Recognition of a dynein light chain by a minibinder

An exposed β-strand poses a double problem for a binding partner. Its backbone needs hydrogen bonds in the proper register, and the side chains around it need neighbors of suitable size and charge. On the target here, a dynein light chain from Cyclophyllidea, the site combined strands rich in aromatic residues with a helix bearing positive charges.

Target sequence: MKMASRYNRGRHSGKVYDITISIADMSKKMQDFIIEQVVECLNKGWHPKKMCRFIRERCNEKYGPSWDCFVSREYYGSFAYVPRHLIGFELNGLSFLIFKGT

Starting binder, 63 residues: EEKLAKVILYDKETDEVLAIITFRLPAGEELFISPAESTYVKIDDGFHMEKDDDGNVVIRPIE

Modelled complex:
Amino acid sequence: MKMASRYNRGRHSGKVYDITISIADMSKKMQDFIIEQVVECLNKGWHPKKMCRFIRERCNEKYGPSWDCFVSREYYGSFAYVPRHLIGFELNGLSFLIFKGT
Amino acid sequence: EEKLAKVILYDKETDEVLAIITFRLPAGEELFISPAESTYVKIDDGFHMEKDDDGNVVIRPIE
């Protein structure tokens, strides 16, 4: 069974973004930080490519290198990652995959 | 038409395989990757890969 989480809010009231966490091996605090970065990007109207790069850089700053970020419709695969440092979420029909590599 | 892109991430210093990820990437769509500074990316035949000045990668089906 797959579980999904919904997050909302830009800083401008009334805006709701449909962000669904598809996979997470990550603390709630770290998930919240990443979602905050996503919302900030959406409020700025940034293209998914710019969002992906921005979030990776913010993760490097906050939690140390070496983060990778992917954007596509769908993915499958194995990941070698630092335990507790992987998140995947869906937004606007696109899949974002973010993890800290070993 | 569905195409599956197998992406392999390598450590730049050791050439060790770090990740193998398969993406569904049909014609007209693209895969964007912002890899860690310590990694490089390779892709299967059948896909075109472009790097930008910031080290980001865009992958598209050849056809």

All structures and changes in binding described here came from calculation, with none measured by experiment. A script chose the swaps, always in the binder, and applied them to the best design so far, called the parent.

In the starting model, the binder's second strand made backbone hydrogen bonds to target E74, Y76 and A80, while its third strand and the following loop paired with target V71, C69 and W67. Binder L9, I21, F23 and I33 gathered around target F70. Nearby, binder E29, E30 and E37 formed salt bridges with target R73, K49 and R56, respectively.

Design 1 combined L9N and I33V, and its predicted binding was far weaker than the parent's. Both original side chains, on the first and third strands, had rested against target F70. The variant could not be placed reliably, so its contacts were unknown. A polar amide and a shortened aliphatic group would plausibly cover an aromatic ring less well, although their effects could not be separated.

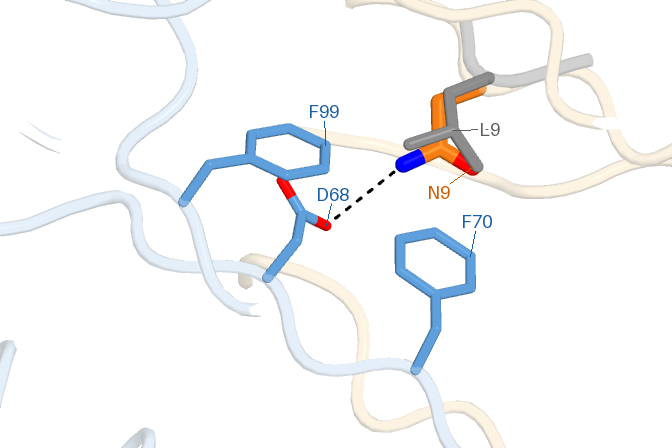
Binder L9N near target D68, F70 and F99, with the old side chain in gray, the new one in orange and target residues in blue. Dashes in these pictures mark polar contacts in a single prediction; the discussion ignores those that don't recur across predictions.

Design 2, with L4I and N56D, came out about level with the parent in the prediction and was not kept. Binder position 4, on the first strand, only grazed target Y76 with either side chain. On the sixth strand, aspartate turned a marginal contact with target R53 into a salt bridge. Target K49 also exchanged binder E30 for D52 as its partner. The new charge pairing thus brought no evident net gain.

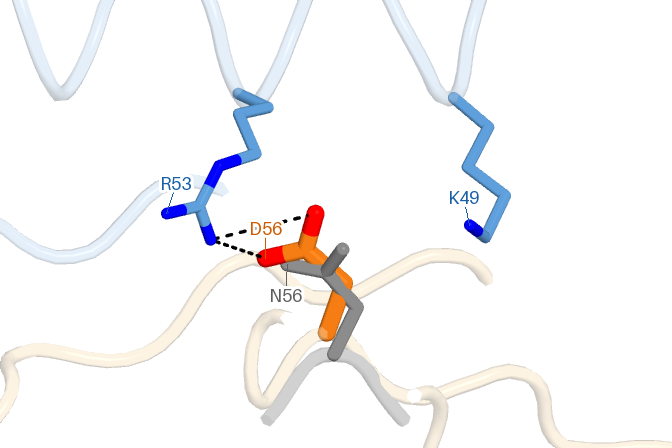
Binder N56D with target K49 and R53.

Design 3 carried E29D alone and was predicted to bind better, becoming the new parent. Both glutamate and aspartate at this loop position lay against target R73 and formed a salt bridge with it, so the contacts did not explain the gain. Aspartate is one methylene shorter, and may have held the same charge in place with less flexibility to lose.

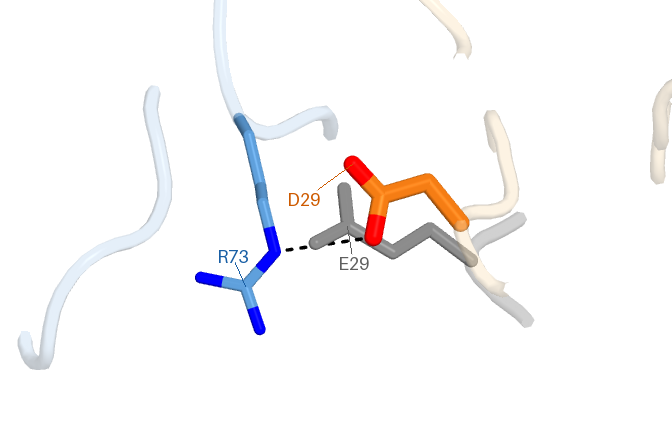
Binder E29D beside target R73.

Design 4 introduced A19N, F23H and L31V, a combination favored by the calculation. On the second strand, alanine had touched target F79, whereas asparagine lay against target A80 and F99 and hydrogen-bonded to the A80 backbone. Histidine preserved the phenylalanine's contacts with target F70, S72 and Y75 and added a hydrogen bond to S72. On the third strand, valine settled against S72, which leucine had only brushed. Adding polar bonds while retaining packing may have helped, but no single swap could be credited. All three were carried forward.

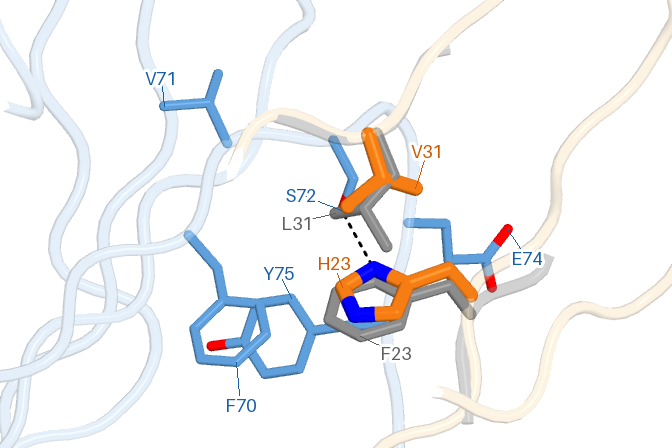
Binder F23H and L31V among target F70, V71, S72, E74 and Y75.

In design 5, L4I, I20F and R24M together weakened predicted binding, and the parent stayed. Binder positions 4 and 20 remained on the fringe, near target Y76 and S78. The clearer change was at position 24 on the second strand, where methionine kept the backbone hydrogen bond to target E74 but lost arginine's packing and salt bridge with it. Removing that charge complement was a likely contributor.

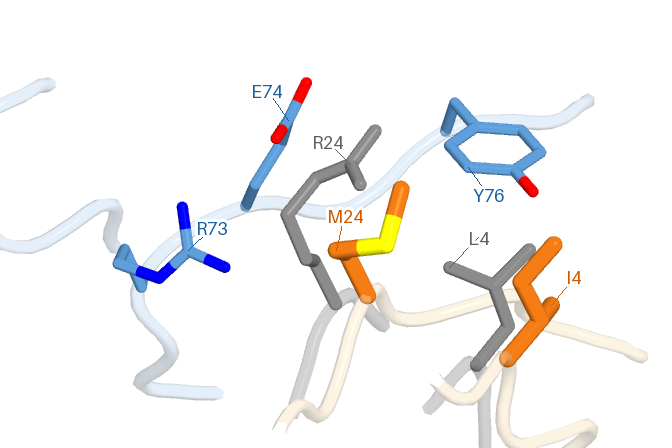
Binder R24M and L4I with target R73, E74 and Y76.

Design 6 paired N19F with S34N and fell far behind in the prediction. In the parent, binder N19 had bonded to the backbone of target A80, and binder S34, on the third strand, had touched target R53 and hydrogen-bonded to R56 and the C69 backbone. No dependable arrangement emerged for the variant. Phenylalanine cannot supply an amide's hydrogen bond, and asparagine might have crowded the serine's place, but both explanations remained conjecture.

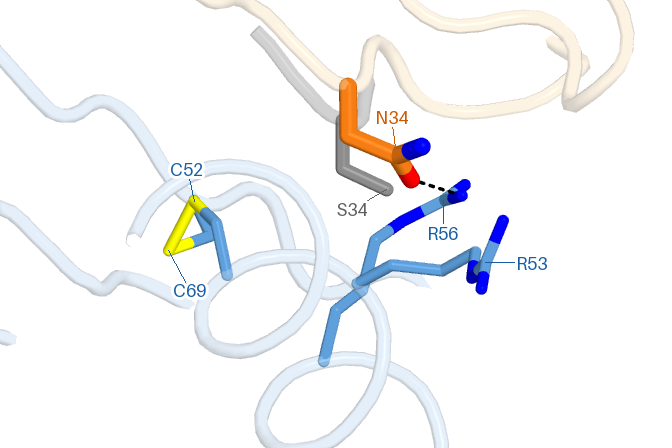
Binder S34N with target C52, R53, R56 and C69.

Design 7 made the single reversal H23F, which was predicted to be harmless but offered no advantage, so histidine stayed. Phenylalanine gave up the hydrogen bond to target S72 while still contacting F70, S72 and Y75. This suggested that either ring served here, and that the gain in design 4 owed more to the swaps at binder positions 19 or 31.

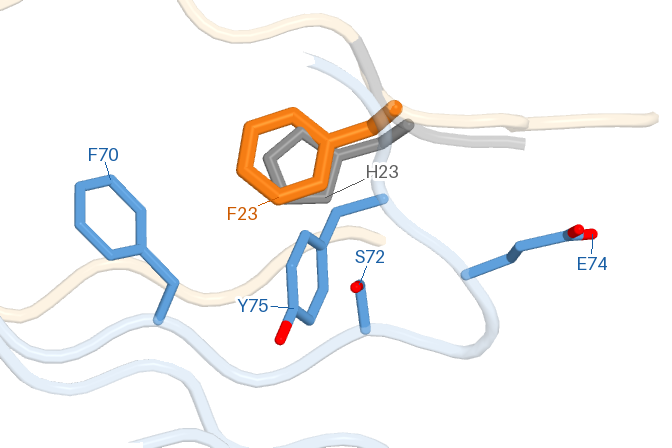
Binder H23F with target F70, S72, E74 and Y75.

Design 8, containing T22M and V31W, was strongly disfavored by the calculation. Binder T22 had lain against target Y76 and paired with its backbone, while binder V31 had met target S72. The variant's position on the target was too uncertain to interpret. Both swaps replaced compact β-branched residues, which suit strands, and the large indole may also have lacked room.

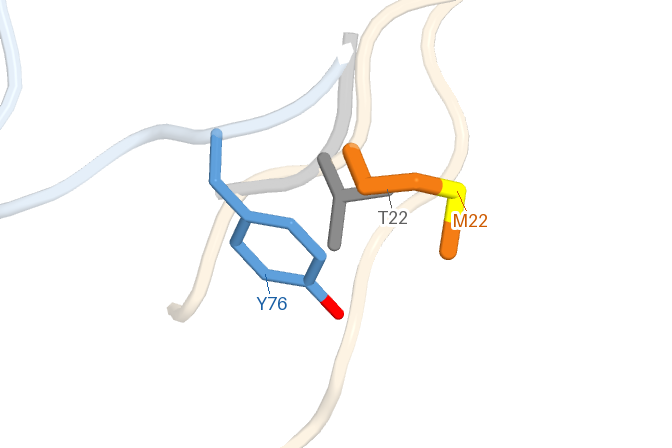
Binder T22M beside target Y76.

Design 9 changed one residue, I21A, and was predicted to bind much worse. From the second strand, isoleucine had reached into a hydrophobic cluster formed by target F70, F79, L97 and F99. Alanine reached only F79, and binder H23 also lost its packing against target S72. Because the swap stood alone, the loss could be assigned to this position, most likely through a nonpolar pocket left underfilled.

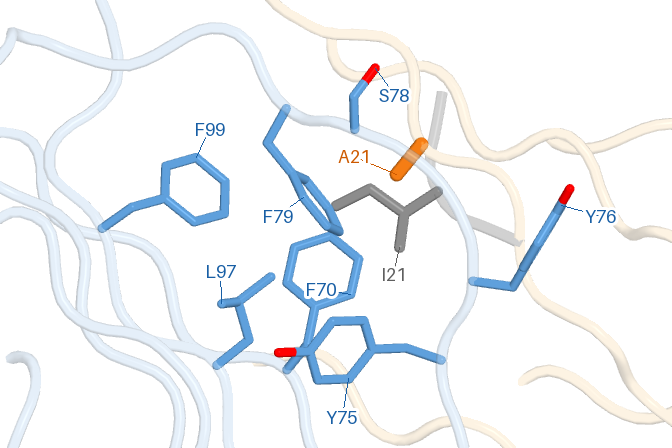
Binder I21A among target F70, Y75, Y76, S78, F79, L97 and F99.

With I21L and A36L, design 10 came out far behind the parent in the prediction. It yielded no trustworthy model of the complex. Leucine has isoleucine's volume but branches differently, and might have fitted the hydrophobic cluster poorly. Alternatively, extra bulk at binder loop position 36 might have disturbed the spot where alanine touched target S66 and made backbone hydrogen bonds to W67 and D68.

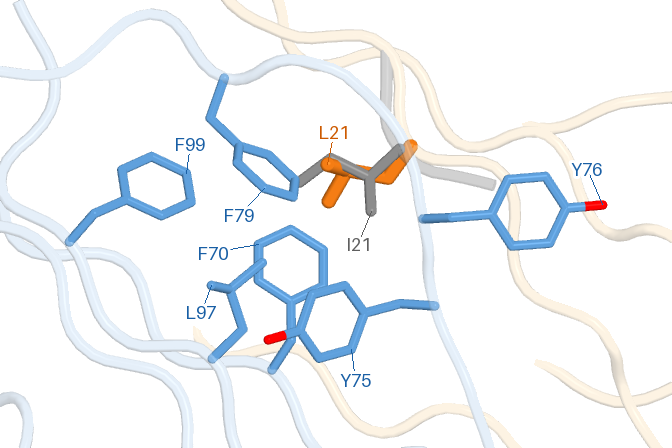
Binder I21L, laid onto the parent's pose, with target F70, Y75, Y76, F79, L97 and F99.

In design 11, E30Q left predicted binding essentially unchanged and was not adopted. The loop glutamate's salt bridge to target K49 disappeared, and glutamine merely skimmed target V71 and S72. However, binder D52 took over the pairing with K49, and binder R60 no longer sat close to that like charge. These adjustments may have offset the loss.

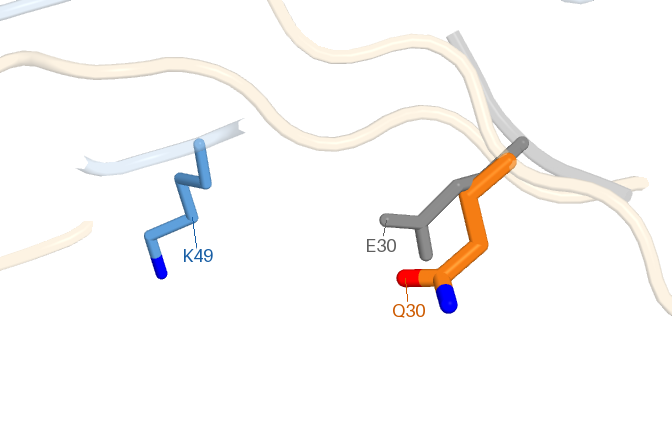
Binder E30Q with target K49.

Design 12 brought together P26G, I43V and N56D, and its predicted binding was stronger, making it the parent. Binder D56 again packed against target R53 and formed a salt bridge, while binder D54 traded its own bridge to R53 for a backbone hydrogen bond. The new loop glycine came just within reach of target R73, and binder position 43, on the fourth strand, made no lasting contact before or after. Since N56D had brought no gain in design 2, the improvement may have depended on the accompanying swaps or on the altered parent.

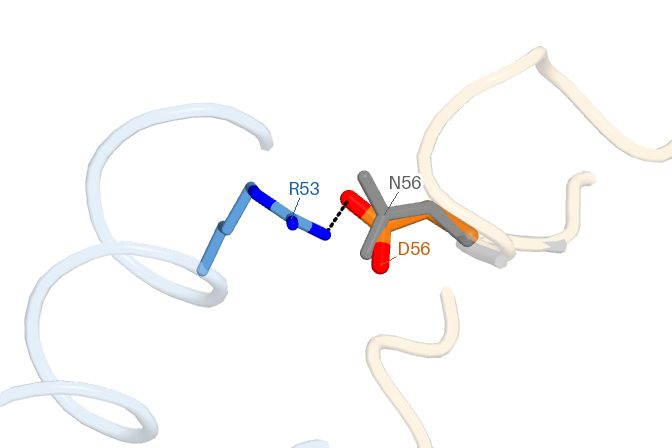
Binder N56D beside target R53.

Design 13, bearing E2D and S38N, came out ahead in the prediction, and both loop swaps were retained. Binder position 2 kept its salt bridge to target R73, and position 38 stayed in glancing contact with target S66, so the local contacts offered little explanation. Elsewhere, binder F32 shifted from target C52 toward H47 and P48. Target K49 paired with binder D52 instead of E30 and was no longer close to binder R60. Similar rearrangements had appeared in design 2 without a gain, leaving the cause uncertain.

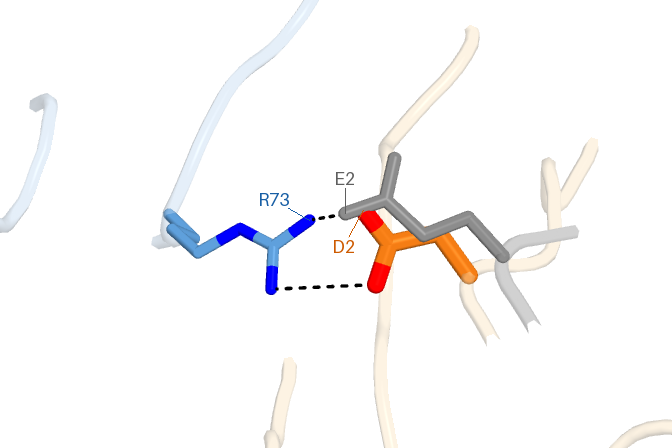
Binder E2D beside target R73.

The swaps in design 14, R24Y and F32V, were jointly predicted to be harmful. Tyrosine still lay against target E74 and Y76, but lacked arginine's salt bridge to the former and hydrogen bond to the latter. On the third strand, phenylalanine had spread across target H47, P48, K49 and V71, whereas valine packed only against K49. Backbone pairing survived at both positions, which pointed to side-chain losses as the probable cause.

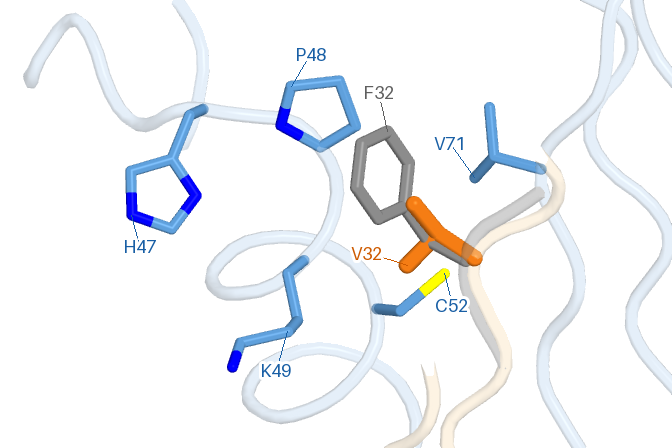
Binder F32V with target H47, P48, K49, C52 and V71.

Design 15 carried only D29V, and predicted binding became much weaker. Valine touched target R73 but could not replace aspartate's salt bridge, and the bridge from binder D2 to the same arginine vanished as well. Taken with design 3, this suggested that the loop needed a negative charge facing R73, with aspartate the better of the two acids.

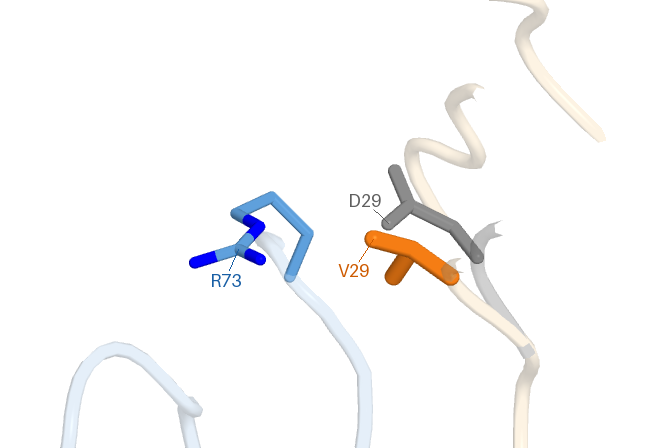
Binder D29V beside target R73.

Design 16 combined L9M, I33L and D52Q and was disfavored by the calculation. Methionine extended the leucine's contact with target F70 to include D68 and F99, and binder position 33 stayed against F70. Glutamine, on the fifth strand, lost the salt bridge to target K49, which returned to binder E30 and to the vicinity of binder R60. Binder F32 also slipped from target H47 and P48 back to C52. Either the lost charge or a poorer fit around F70 could have been responsible, despite methionine's wider reach.

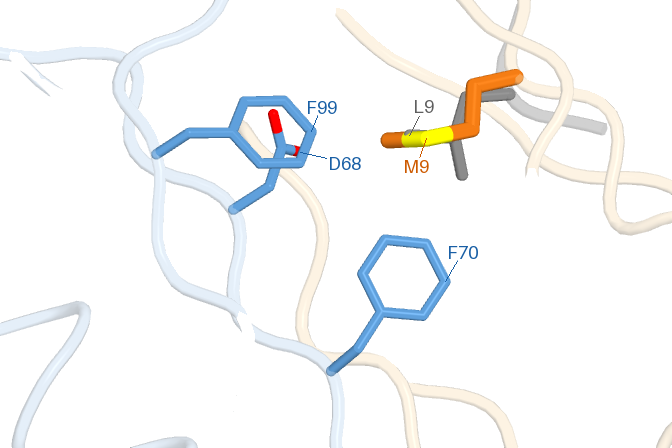
Binder L9M with target D68, F70 and F99.

Design 17, with N19E, H23F and V58I, was predicted to bind about as well as the parent, which remained in place. Glutamate preserved the contacts with target A80 and F99, including the hydrogen bond to the A80 backbone, and also touched F79. Phenylalanine again kept the ring contacts without the bond to target S72, and isoleucine on the sixth strand met target K49 as valine had. The largely conserved contacts were consistent with the neutral result.

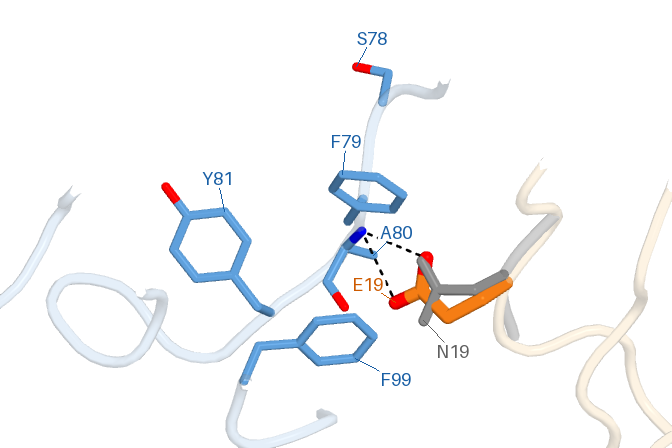
Binder N19E with target S78, F79, A80, Y81 and F99.

In design 18, L9A, S34F and E37Q gave far weaker predicted binding. Alanine no longer reached target F70. Glutamine lost the loop glutamate's salt bridge to target R56 and its hydrogen bond to N60. Phenylalanine touched more of the target helix than serine had and bonded to R56 through its backbone, and the binder's second strand gained backbone bonds, but binder I21 lost target F99 and binder H23 lost target Y75. The added contacts apparently did not compensate for disturbed hydrophobic packing and charge pairing.

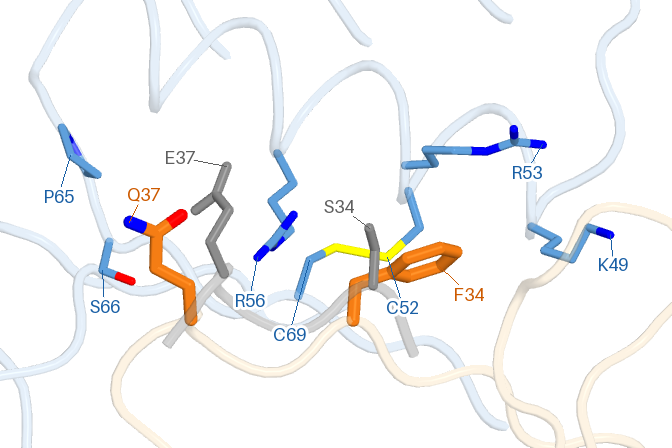
Binder S34F and E37Q with target K49, C52, R53, R56, P65, S66 and C69.

Design 19 made the adjacent swaps V31T and F32S and came out behind in the prediction. Threonine, similar in shape to valine, stayed against target S72. Serine kept the backbone bond to target V71 and the contact with K49, but lost the ring's packing against H47, P48 and V71. The resemblance to design 14 implicated the missing phenylalanine, although neither design changed it alone.

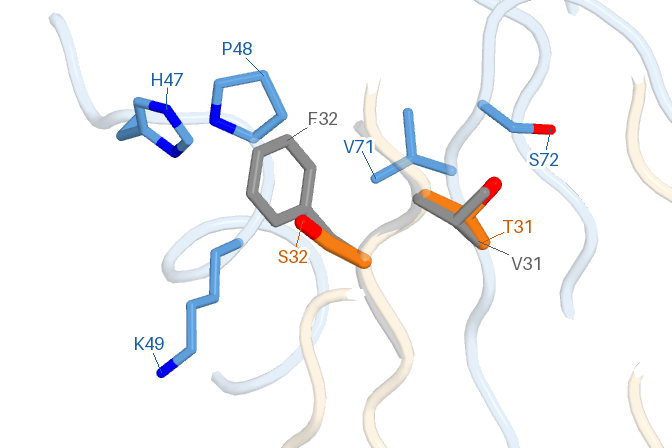
Binder F32S and V31T with target H47, P48, K49, V71 and S72.

The best overall was design 13, which was predicted to bind far better than the starting binder. It had accumulated E2D, A19N, F23H, P26G, E29D, L31V, S38N, I43V and N56D.

Final sequence: EDKLAKVILYDKETDEVLNIITHRLGAGDEVFISPAENTYVKVDDGFHMEKDDDGDVVIRPIE

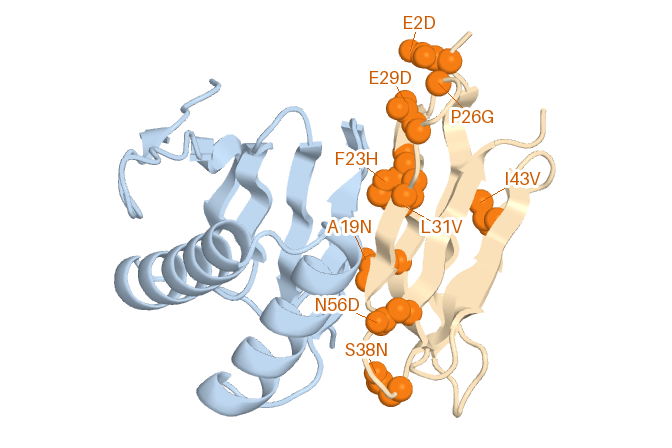
The final complex, with the target in pale blue, the binder in pale orange and side chains that differ from the start as orange spheres.

The predictions favored a binder that paired its backbone with the target's strands and filled the hydrophobic surface around target F70. The clearest requirement there was a substantial nonpolar side chain at binder position 21, met by isoleucine. Around it, the favored arrangement kept binder L9 and I33 and accepted either histidine or phenylalanine at 23. Evidence from combined swaps also supported an aromatic ring at binder position 32 against the start of the target helix, and compact residues at 22, 31, 34 and 36.

Around this center, the predictions favored complementary charge, above all aspartate at binder position 29 facing target R73. Less directly, they supported binder R24 opposite target E74, and acids at binder positions 37, 52 and 56 opposite target R56, K49 and R53, while the charge at binder position 30 was dispensable. The changes to avoid were shrinking the hydrophobic side chains, adding bulk at the compact positions along the paired backbone, and removing a charge that no neighbor could replace.